A binder at this site had to satisfy two kinds of chemistry side by side: nonpolar and aromatic side chains, which favor burial, and acidic side chains and backbone groups, which need hydrogen-bond partners once water is displaced. The target was a putative restriction endonuclease domain-containing protein from Chroococcales, possibly a single domain of it, and the binder was a nanobody. All structures were predicted, and every effect on binding came from scoring the modelled interface, not from measurement.

Target sequence: MCNNQTYEVFSSDLRVWIPEHKRGVYPDVMVITGDAIFNENRQDEIVNPCLIFEVLSPSTSSYDRGDKFLYYRSISYLKEYILVDQVNYFIEHYTKTENNQWLLQEYQDINDMIKLNSIDIDLKISDIYENISITK

Starting nanobody: EVQLVESGGGQVETGGSLRLSCQASGSTSLIYRDAWFRQRPGKEREFVATISKSDGSTTYGSSVKGRFTISRDNAKSTVYLQMNSLKPEDTAVYYCYAELIFGQSWGQGTQVTVSS

Predicted starting complex, target first:
Amino acid sequence: MCNNQTYEVFSSDLRVWIPEHKRGVYPDVMVITGDAIFNENRQDEIVNPCLIFEVLSPSTSSYDRGDKFLYYRSISYLKEYILVDQVNYFIEHYTKTENNQWLLQEYQDINDMIKLNSIDIDLKISDIYENISITK
Amino acid sequence: EVQLVESGGGQVETGGSLRLSCQASGSTSLIYRDAWFRQRPGKEREFVATISKSDGSTTYGSSVKGRFTISRDNAKSTVYLQMNSLKPEDTAVYYCYAELIFGQSWGQGTQVTVSS
């Protein structure tokens, strides 16, 4: 499905509109395959991310794991949701399967690789953590 | 952090060839797309070529298509620009550029001078 498609990666600057919940959010990173689909006549928010990363802060982690993920799951384009913990080396990778199911894979070893299926790239978990700060 | 270091620049006569290299180090697994840009004297920085890490697909600027080839050696985290049939208007500082899942990185540039 997403093989050999053009994609774009955006960090923090672009809002996602979630029509089913009437909410706009700013993911830490989002990936879009193909052309961006904008909400109505707006040029500053899109509706079609296929992959979202969230870097969890102590103040947002329960929201990112709870209600925010509920809102994201209503986006039909979304195939992957990745939560990167800033307190511990811990990553949750949710991948959408058929029949409205989501597979969770957890990673705790910085020597592991995580595959972003939407763009067919393998990331080292140690590289991810080099580019974020461990807090508290 | 990803650091990019270009090499292979220099002086060459019209019609000649050069091969530029860009060595990436650090968090290189975060790179999803590599590119070359150039800045000709008195001009703004312009796109030259790009290569996707995932499938190796490439795109070229119209002024270099057919003459330049971008390639990548994943094992060495190195990107190349093979420049053939060089013209005086190709004289520029050439910059390596990487797009990362969490940001972007630029090299410091390497000078290419094509004499008539």
């Amino acid at each position: 499905m997403c093989n050999n498609q053009t994609y774009e990666v955006f960090s923090s600057d672009l809002r996602v509109w979630i029509p089913e919940h009437k909410r706009g959010v700013y993911p830490d990173v989002m990936v879009i395959t193909g052309d961006a689909i904008f909400n109505e006549n707006r040029q500053d928010e899109i509706v079609n991310p296929c992959l979202i990363f969230e870097v969890l802060s102590p103040s947002t982690s329960s929201y990112d794991r709870g209600d925010k993920f509920l809102y994201y799951r209503s986006i039909s384009y979304l195939k992957e949701y990745i939560l990167v913990d800033q307190v511990n080396y811990f990553i949750e990778h949710y991948t959408k399967t058929e029949n409205n199911q989501w597979l969770l894979q957890e990673y705790q070893d910085i020597n592991d690789m995580i595959k972003l299926n939407s763009i067919d790239i393998d990331l080292k978990i140690s590289d991810i953590y080099e580019n974020i700060s461990i807090t508290k | 952090e990803v650091q990019l270091v270009e090499s292979g620049g220099g002086q060459v006569e019209t019609g000649g060839s050069l091969r530029l290299s860009c060595q990436a180090s650090g968090s290189t697994s975060l790179i999803y797309r590599d590119a070359w840009f150039r800045q000709r004297p008195g001009k703004e920085r312009e796109f030259v070529a790009t290569i996707s890490k995932s499938d190796g697909s490439t795109t070229y600027g119209s002024s270099v298509k057919g003459r330049f080839t971008i390639s990548r050696d994943n094992a060495k985290s190195t990107v190349y620009l093979q420049m053939n049939s060089l013209k005086p208007e190709d004289t520029a500082v050439y910059y390596c550029y990487a797009e990362l899942i969490f940001g972007q990185s630029w090299g410091q540039g390497t000078q290419v001078t094509v004499s008539s």

Each trial mutated the reference, meaning the best design up to that point, and was compared with it. Mutations always refer to binder residues.

## Trial 1: CDR1

Y32→G was predicted to destabilize the complex greatly. The tyrosine had lain against target Y7, V9 and I121, with its backbone hydrogen-bonded to Y7, whereas the glycine variant could not be placed reliably. Losing the ring probably left this nonpolar patch uncovered, and glycine may also have loosened the loop.

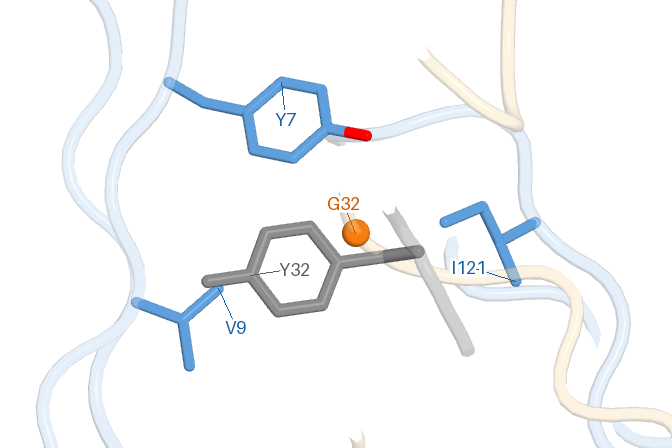
Y32→G overlaid on the reference pose, with the old side chain gray, the new residue orange and target Y7, V9 and I121 blue. The close-ups each come from a single predicted structure, whose polar contacts are dashed; the text counts only contacts that most of the models share.

## Trial 2: CDR1

S27→N + S29→N was far inferior by the score. Binder S27 had hydrogen-bonded to target E130 and N131, and S29 to target D127 and the backbone of K124. No dependable binding mode emerged. Asparagine is also polar, but its longer reach may have been unsuited to one or both positions.

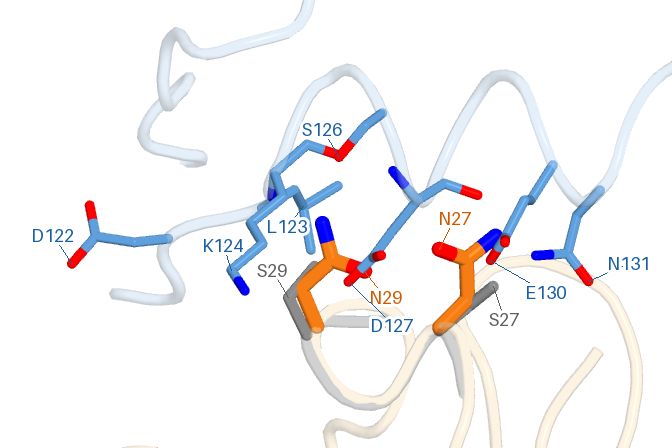
S27→N + S29→N superposed on the reference pose near target K124, D127, E130 and N131.

## Trial 3: CDR1

A large destabilization was predicted for S29→Y + L30→T. The binder shifted, although Y29 still bonded to target D127 and the K124 backbone. Where L30 had contacted target L123, D127, I128 and N131, threonine reached only D127, and binder Y32 lost its backbone bond to target Y7. Either added bulk at position 29 or poorer packing at position 30 could have been responsible.

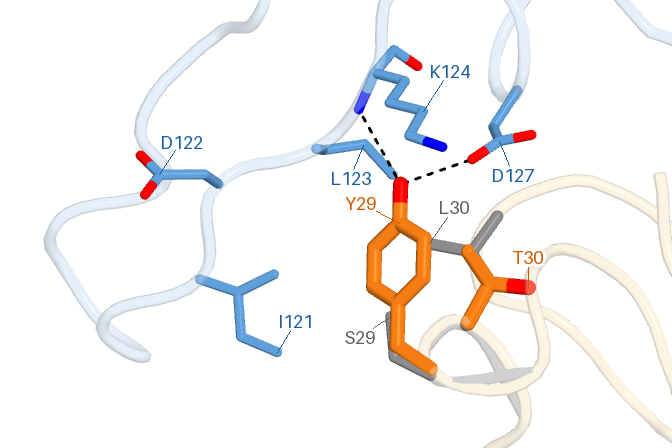
S29→Y + L30→T beside target I121, L123, K124 and D127, with the old binder laid onto the new pose.

## Trial 4: CDR1 and CDR2

T28→V + S52→Y was superior by the score and became the reference. Position 28 only grazed target D127, before and after. Serine 52 had scarcely reached target Y7, but tyrosine rested against it and hydrogen-bonded to its backbone, while the backbone bond from binder Y32 to Y7 disappeared. The new ring was the likelier source of the gain, although neither mutation was tested alone.

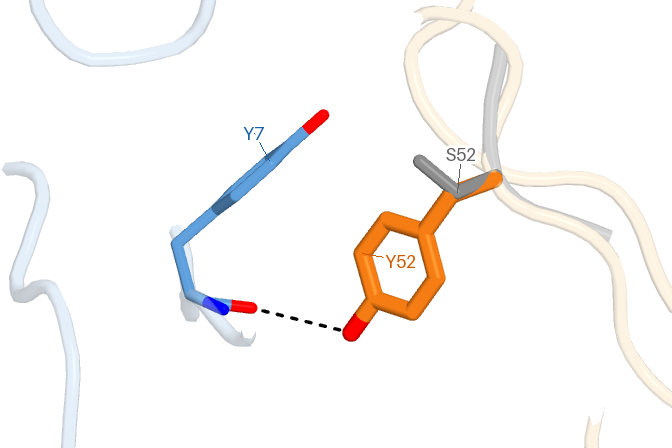
S52→Y beside target Y7.

## Trial 5: CDR1 and CDR2

By the score, V28→H + D55→S was much inferior. S55 gained a hydrogen bond to target E8, and H28 found no stable partner. The binder moved, and its S29 lost both contact with target L123 and the bond to the K124 backbone. The new polar contacts apparently did not compensate for disturbing CDR1.

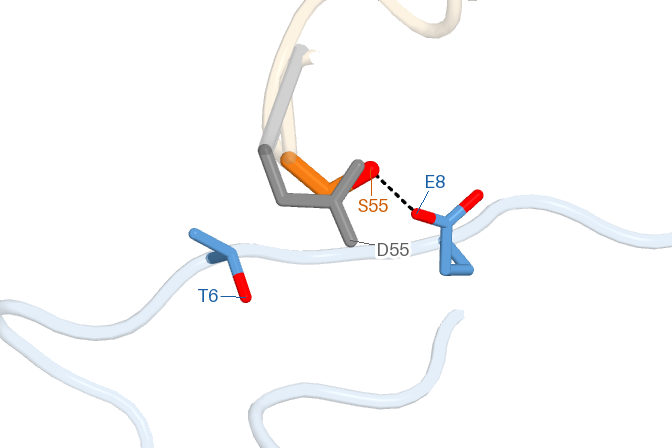
D55→S near target T6 and E8, with the old binder superposed on the new pose.

## Trial 6: CDR1

S29→T + Y32→H was predicted to be strongly destabilizing, and its placement on the target was uncertain. Threonine kept a hydroxyl but added a methyl group that might have crowded target L123 and K124. Histidine offered a smaller, more polar ring for target Y7 and V9. The two effects could not be separated.

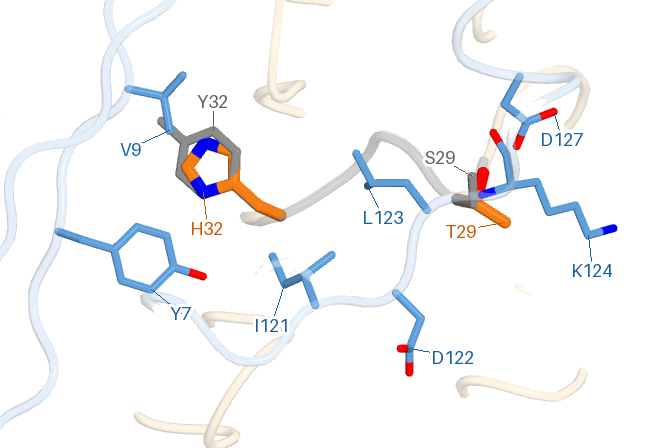
S29→T + Y32→H overlaid on the reference pose near target Y7, V9, L123, K124 and D127.

## Trial 7: CDR2 and CDR3

D55→M + L100→M left the score essentially unchanged and was not kept. M55 met target C2, and M100 brushed target V9. Binder Y32 and S54 gained hydrogen bonds to the backbones of target V9 and D120, respectively. The contacts did not explain why these additions brought no benefit.

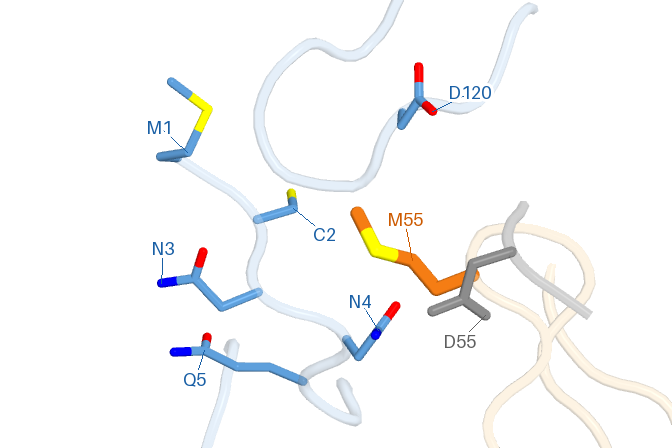
D55→M near target C2, Q5 and D120.

## Trial 8: CDR1

S29→W + L30→Y proved far inferior by the score. The original pair had fitted against target L123, K124, D127 and I128, and the variant had no reliable pose. Two aromatic rings may have been too large for this space, and tryptophan also removed the hydrogen-bonding hydroxyl of serine.

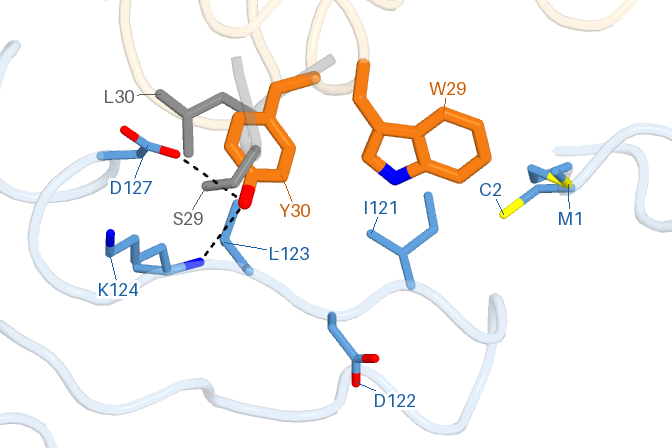
S29→W + L30→Y with target L123, K124 and D127.

## Trial 9: CDR1

The prediction for S27→H + L30→V was a much less stable complex. No trustworthy contacts could be assigned. Histidine may have been unable to reproduce the short serine bonds to target E130 and N131, while the shorter, branched valine may have fallen short of target L123 and I128, as threonine had in trial 3.

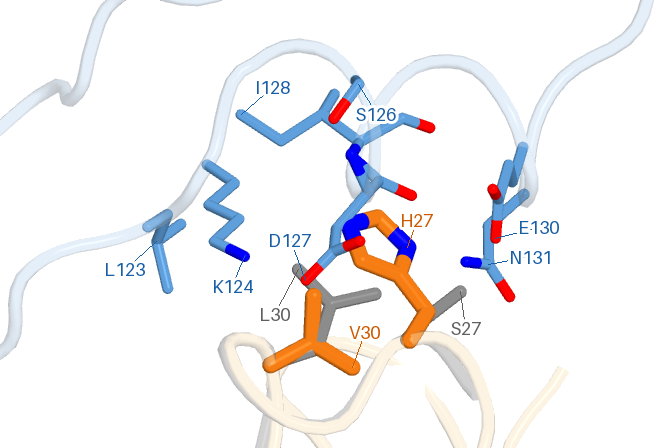
S27→H + L30→V laid onto the reference pose near target L123, D127, I128, E130 and N131.

## Trial 10: CDR1

G26→F + S29→R was greatly inferior by the score, with an unresolved binding mode. G26 had only skimmed target D127. Although arginine might seem a natural partner for that acid, it probably could not replace the compact hydrogen-bond network of S29. Phenylalanine may also have restricted a loop shape available to glycine.

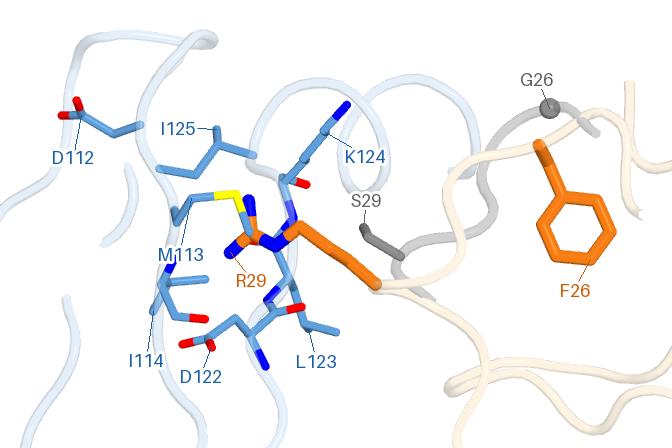
G26→F + S29→R overlaid on the reference pose near target D122, L123 and K124.

## Trial 11: CDR2

D55→G was predicted to stabilize the complex and was carried forward. Aspartate had made marginal contact with target Q5, and glycine made no persistent contact. Nearby, binder Y52 gained contact with target T6, and S54 bonded to the backbone of target D120. The starting design's salt bridge from binder R33 to target E8 reappeared, while S27 lost its bond to target N131. Glycine may have let CDR2 settle more favorably; charge removal alone seemed a weaker explanation, since the double mutants carrying serine or methionine here had not improved.

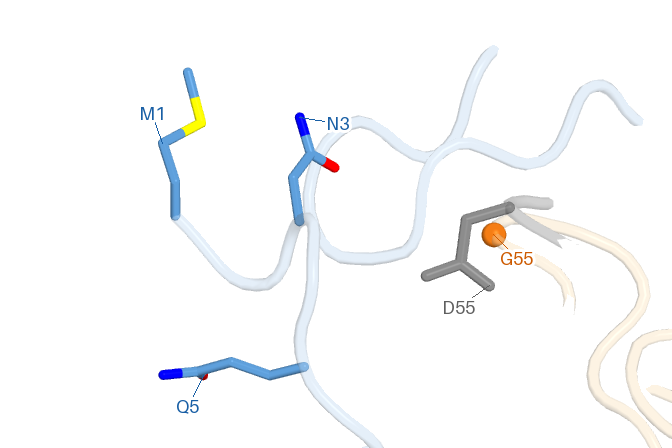
D55→G near target M1, N3 and Q5.

## Trial 12: CDR1 and CDR2

Severe destabilization was predicted for Y32→P + S54→I, which could not be positioned with confidence. Proline removed the ring that had covered target Y7 and V9 and constrained the backbone. Isoleucine lacked the hydroxyl through which S54 had bonded to both the side chain and backbone of target D120. Trial 1 suggested that losing the ring could have sufficed.

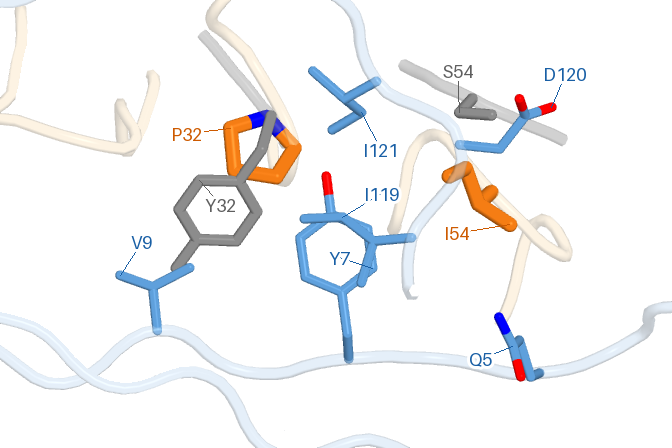
Y32→P + S54→I with target Y7, V9, D120 and I121.

## Trial 13: CDR1 and CDR3

S27→I + I101→G was inferior by a wide margin in score and yielded no credible pose. Isoleucine could not supply the hydrogen bond from S27 to target E130. Glycine removed a side chain that had nestled against target F53, L116 and L123. Either the polar or the hydrophobic loss might have dominated.

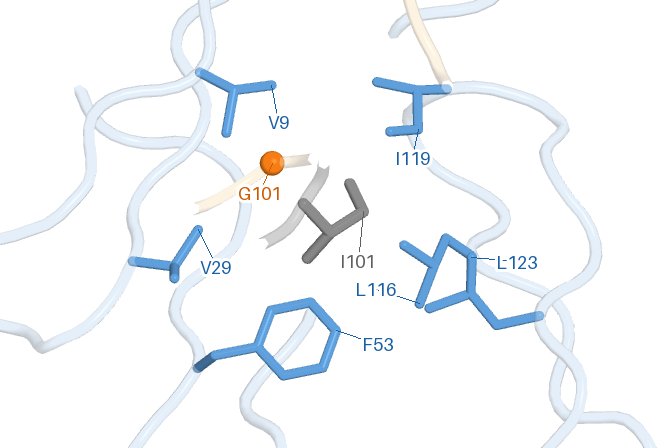
I101→G superposed on the reference pose near target F53, L116 and L123.

## Trial 14: CDR1

L30→R + Y32→W scored about level with the reference, which was retained. R30 kept contact with target L123 and D127 but not I128. W32 covered target Y7, E8 and V9 and formed a backbone hydrogen bond to Y7. The long aliphatic stem of arginine may have stood in for leucine, and the indole for tyrosine, although a gain at one position could have masked a loss at the other.

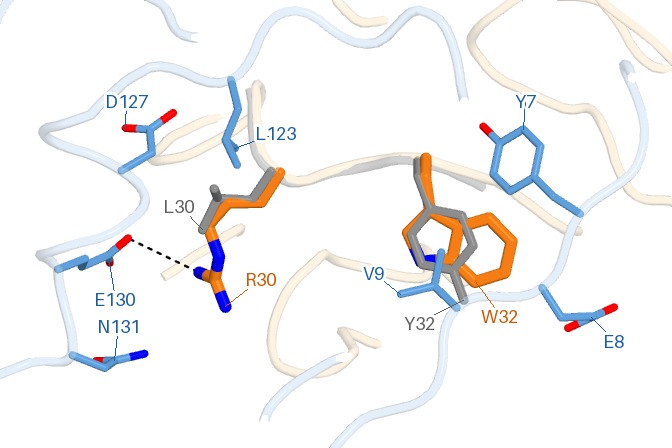
L30→R + Y32→W with target Y7, E8, V9, L123 and D127.

## Trial 15: CDR3

L100→T + G103→Y was superior by the score, and both mutations entered the reference. Position 100 had no lasting target contact in either form, and Y103 only lightly touched target E130. The backbone of binder E1 gained a hydrogen bond to that glutamate, while binder L30 and I101 lost contact with target L123. These changes did not readily explain the gain; an effect on CDR3 shape was possible.

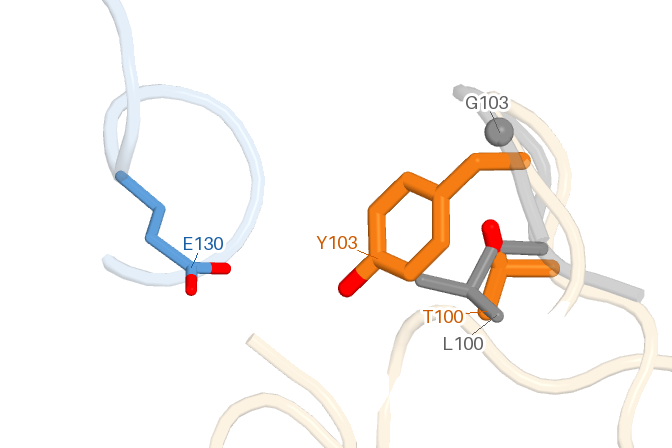
L100→T + G103→Y with target E130.

## Trial 16: CDR2 and CDR3

S54→Y + F102→R was predicted to destabilize the complex severely, leaving no well-defined pose. F102 had occupied a hydrophobic patch formed by target V29, F53 and I128, probably a poor environment for a charged guanidinium group. Tyrosine may also have been too long to preserve the bonds from position 54 to target D120.

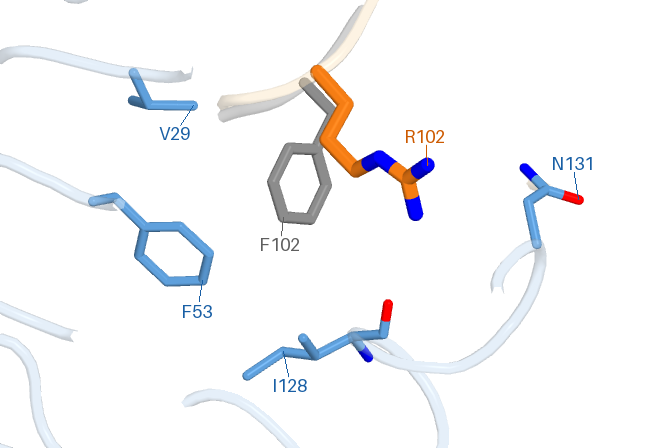
F102→R overlaid on the reference pose near target V29, F53, I128 and N131.

## Trial 17: CDR2

S54→N made no appreciable difference to predicted stability and was not adopted. Asparagine remained against target D120 and bonded to its backbone, but lost the bond to its side chain. That side-chain bond therefore appeared dispensable when the other contacts persisted.

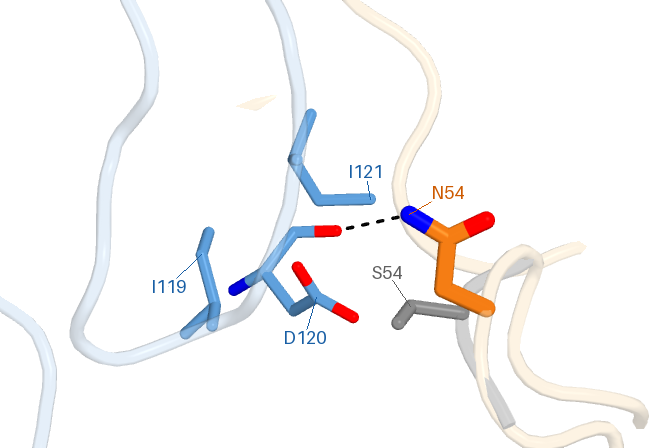
S54→N beside target I119, D120 and I121.

## Final design and preferences of the site

The best design was the one from trial 15, carrying T28→V + S52→Y + D55→G + L100→T + G103→Y. It was far superior to the start by the score, and its interface was predicted with confidence.

Final nanobody: EVQLVESGGGQVETGGSLRLSCQASGSVSLIYRDAWFRQRPGKEREFVATIYKSGGSTTYGSSVKGRFTISRDNAKSTVYLQMNSLKPEDTAVYYCYAETIFYQSWGQGTQVTVSS

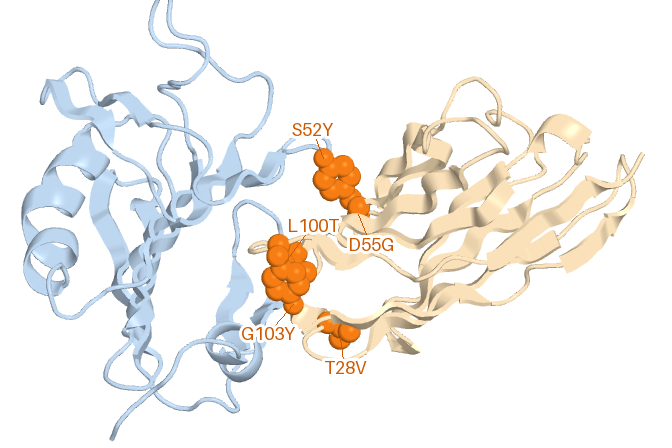
The final complex, with the target pale blue, the binder pale orange and side chains that differ from the start as orange spheres.

The predictions favored small hydroxyl side chains at binder positions 27 and 29, bonding to target E130, D127 and the K124 backbone. Every replacement of either serine scored far worse, though always within a double mutant. At position 30, leucine or arginine reached the surface around target L123 and D127, whereas variants with threonine, valine or tyrosine fared poorly, again alongside other mutations.

Nonpolar target surfaces were best matched by large hydrophobic or aromatic binder residues: tyrosine, or possibly tryptophan, at position 32 over target Y7 and V9; tyrosine at 52 against target T6 and Y7; and phenylalanine at 102 on target V29, F53 and I128, with the neighboring I101 retained. Around these, the favored design paired R33 with target E8, offered target D120 a small hydrogen-bond donor at 54, and had glycine at 55. Its V28, T100 and Y103 had no clear contact role. The predictions argued against crowding the CDR1 serines, removing the ring at position 32, or introducing a cavity or charge at the hydrophobic CDR3 positions 101 and 102.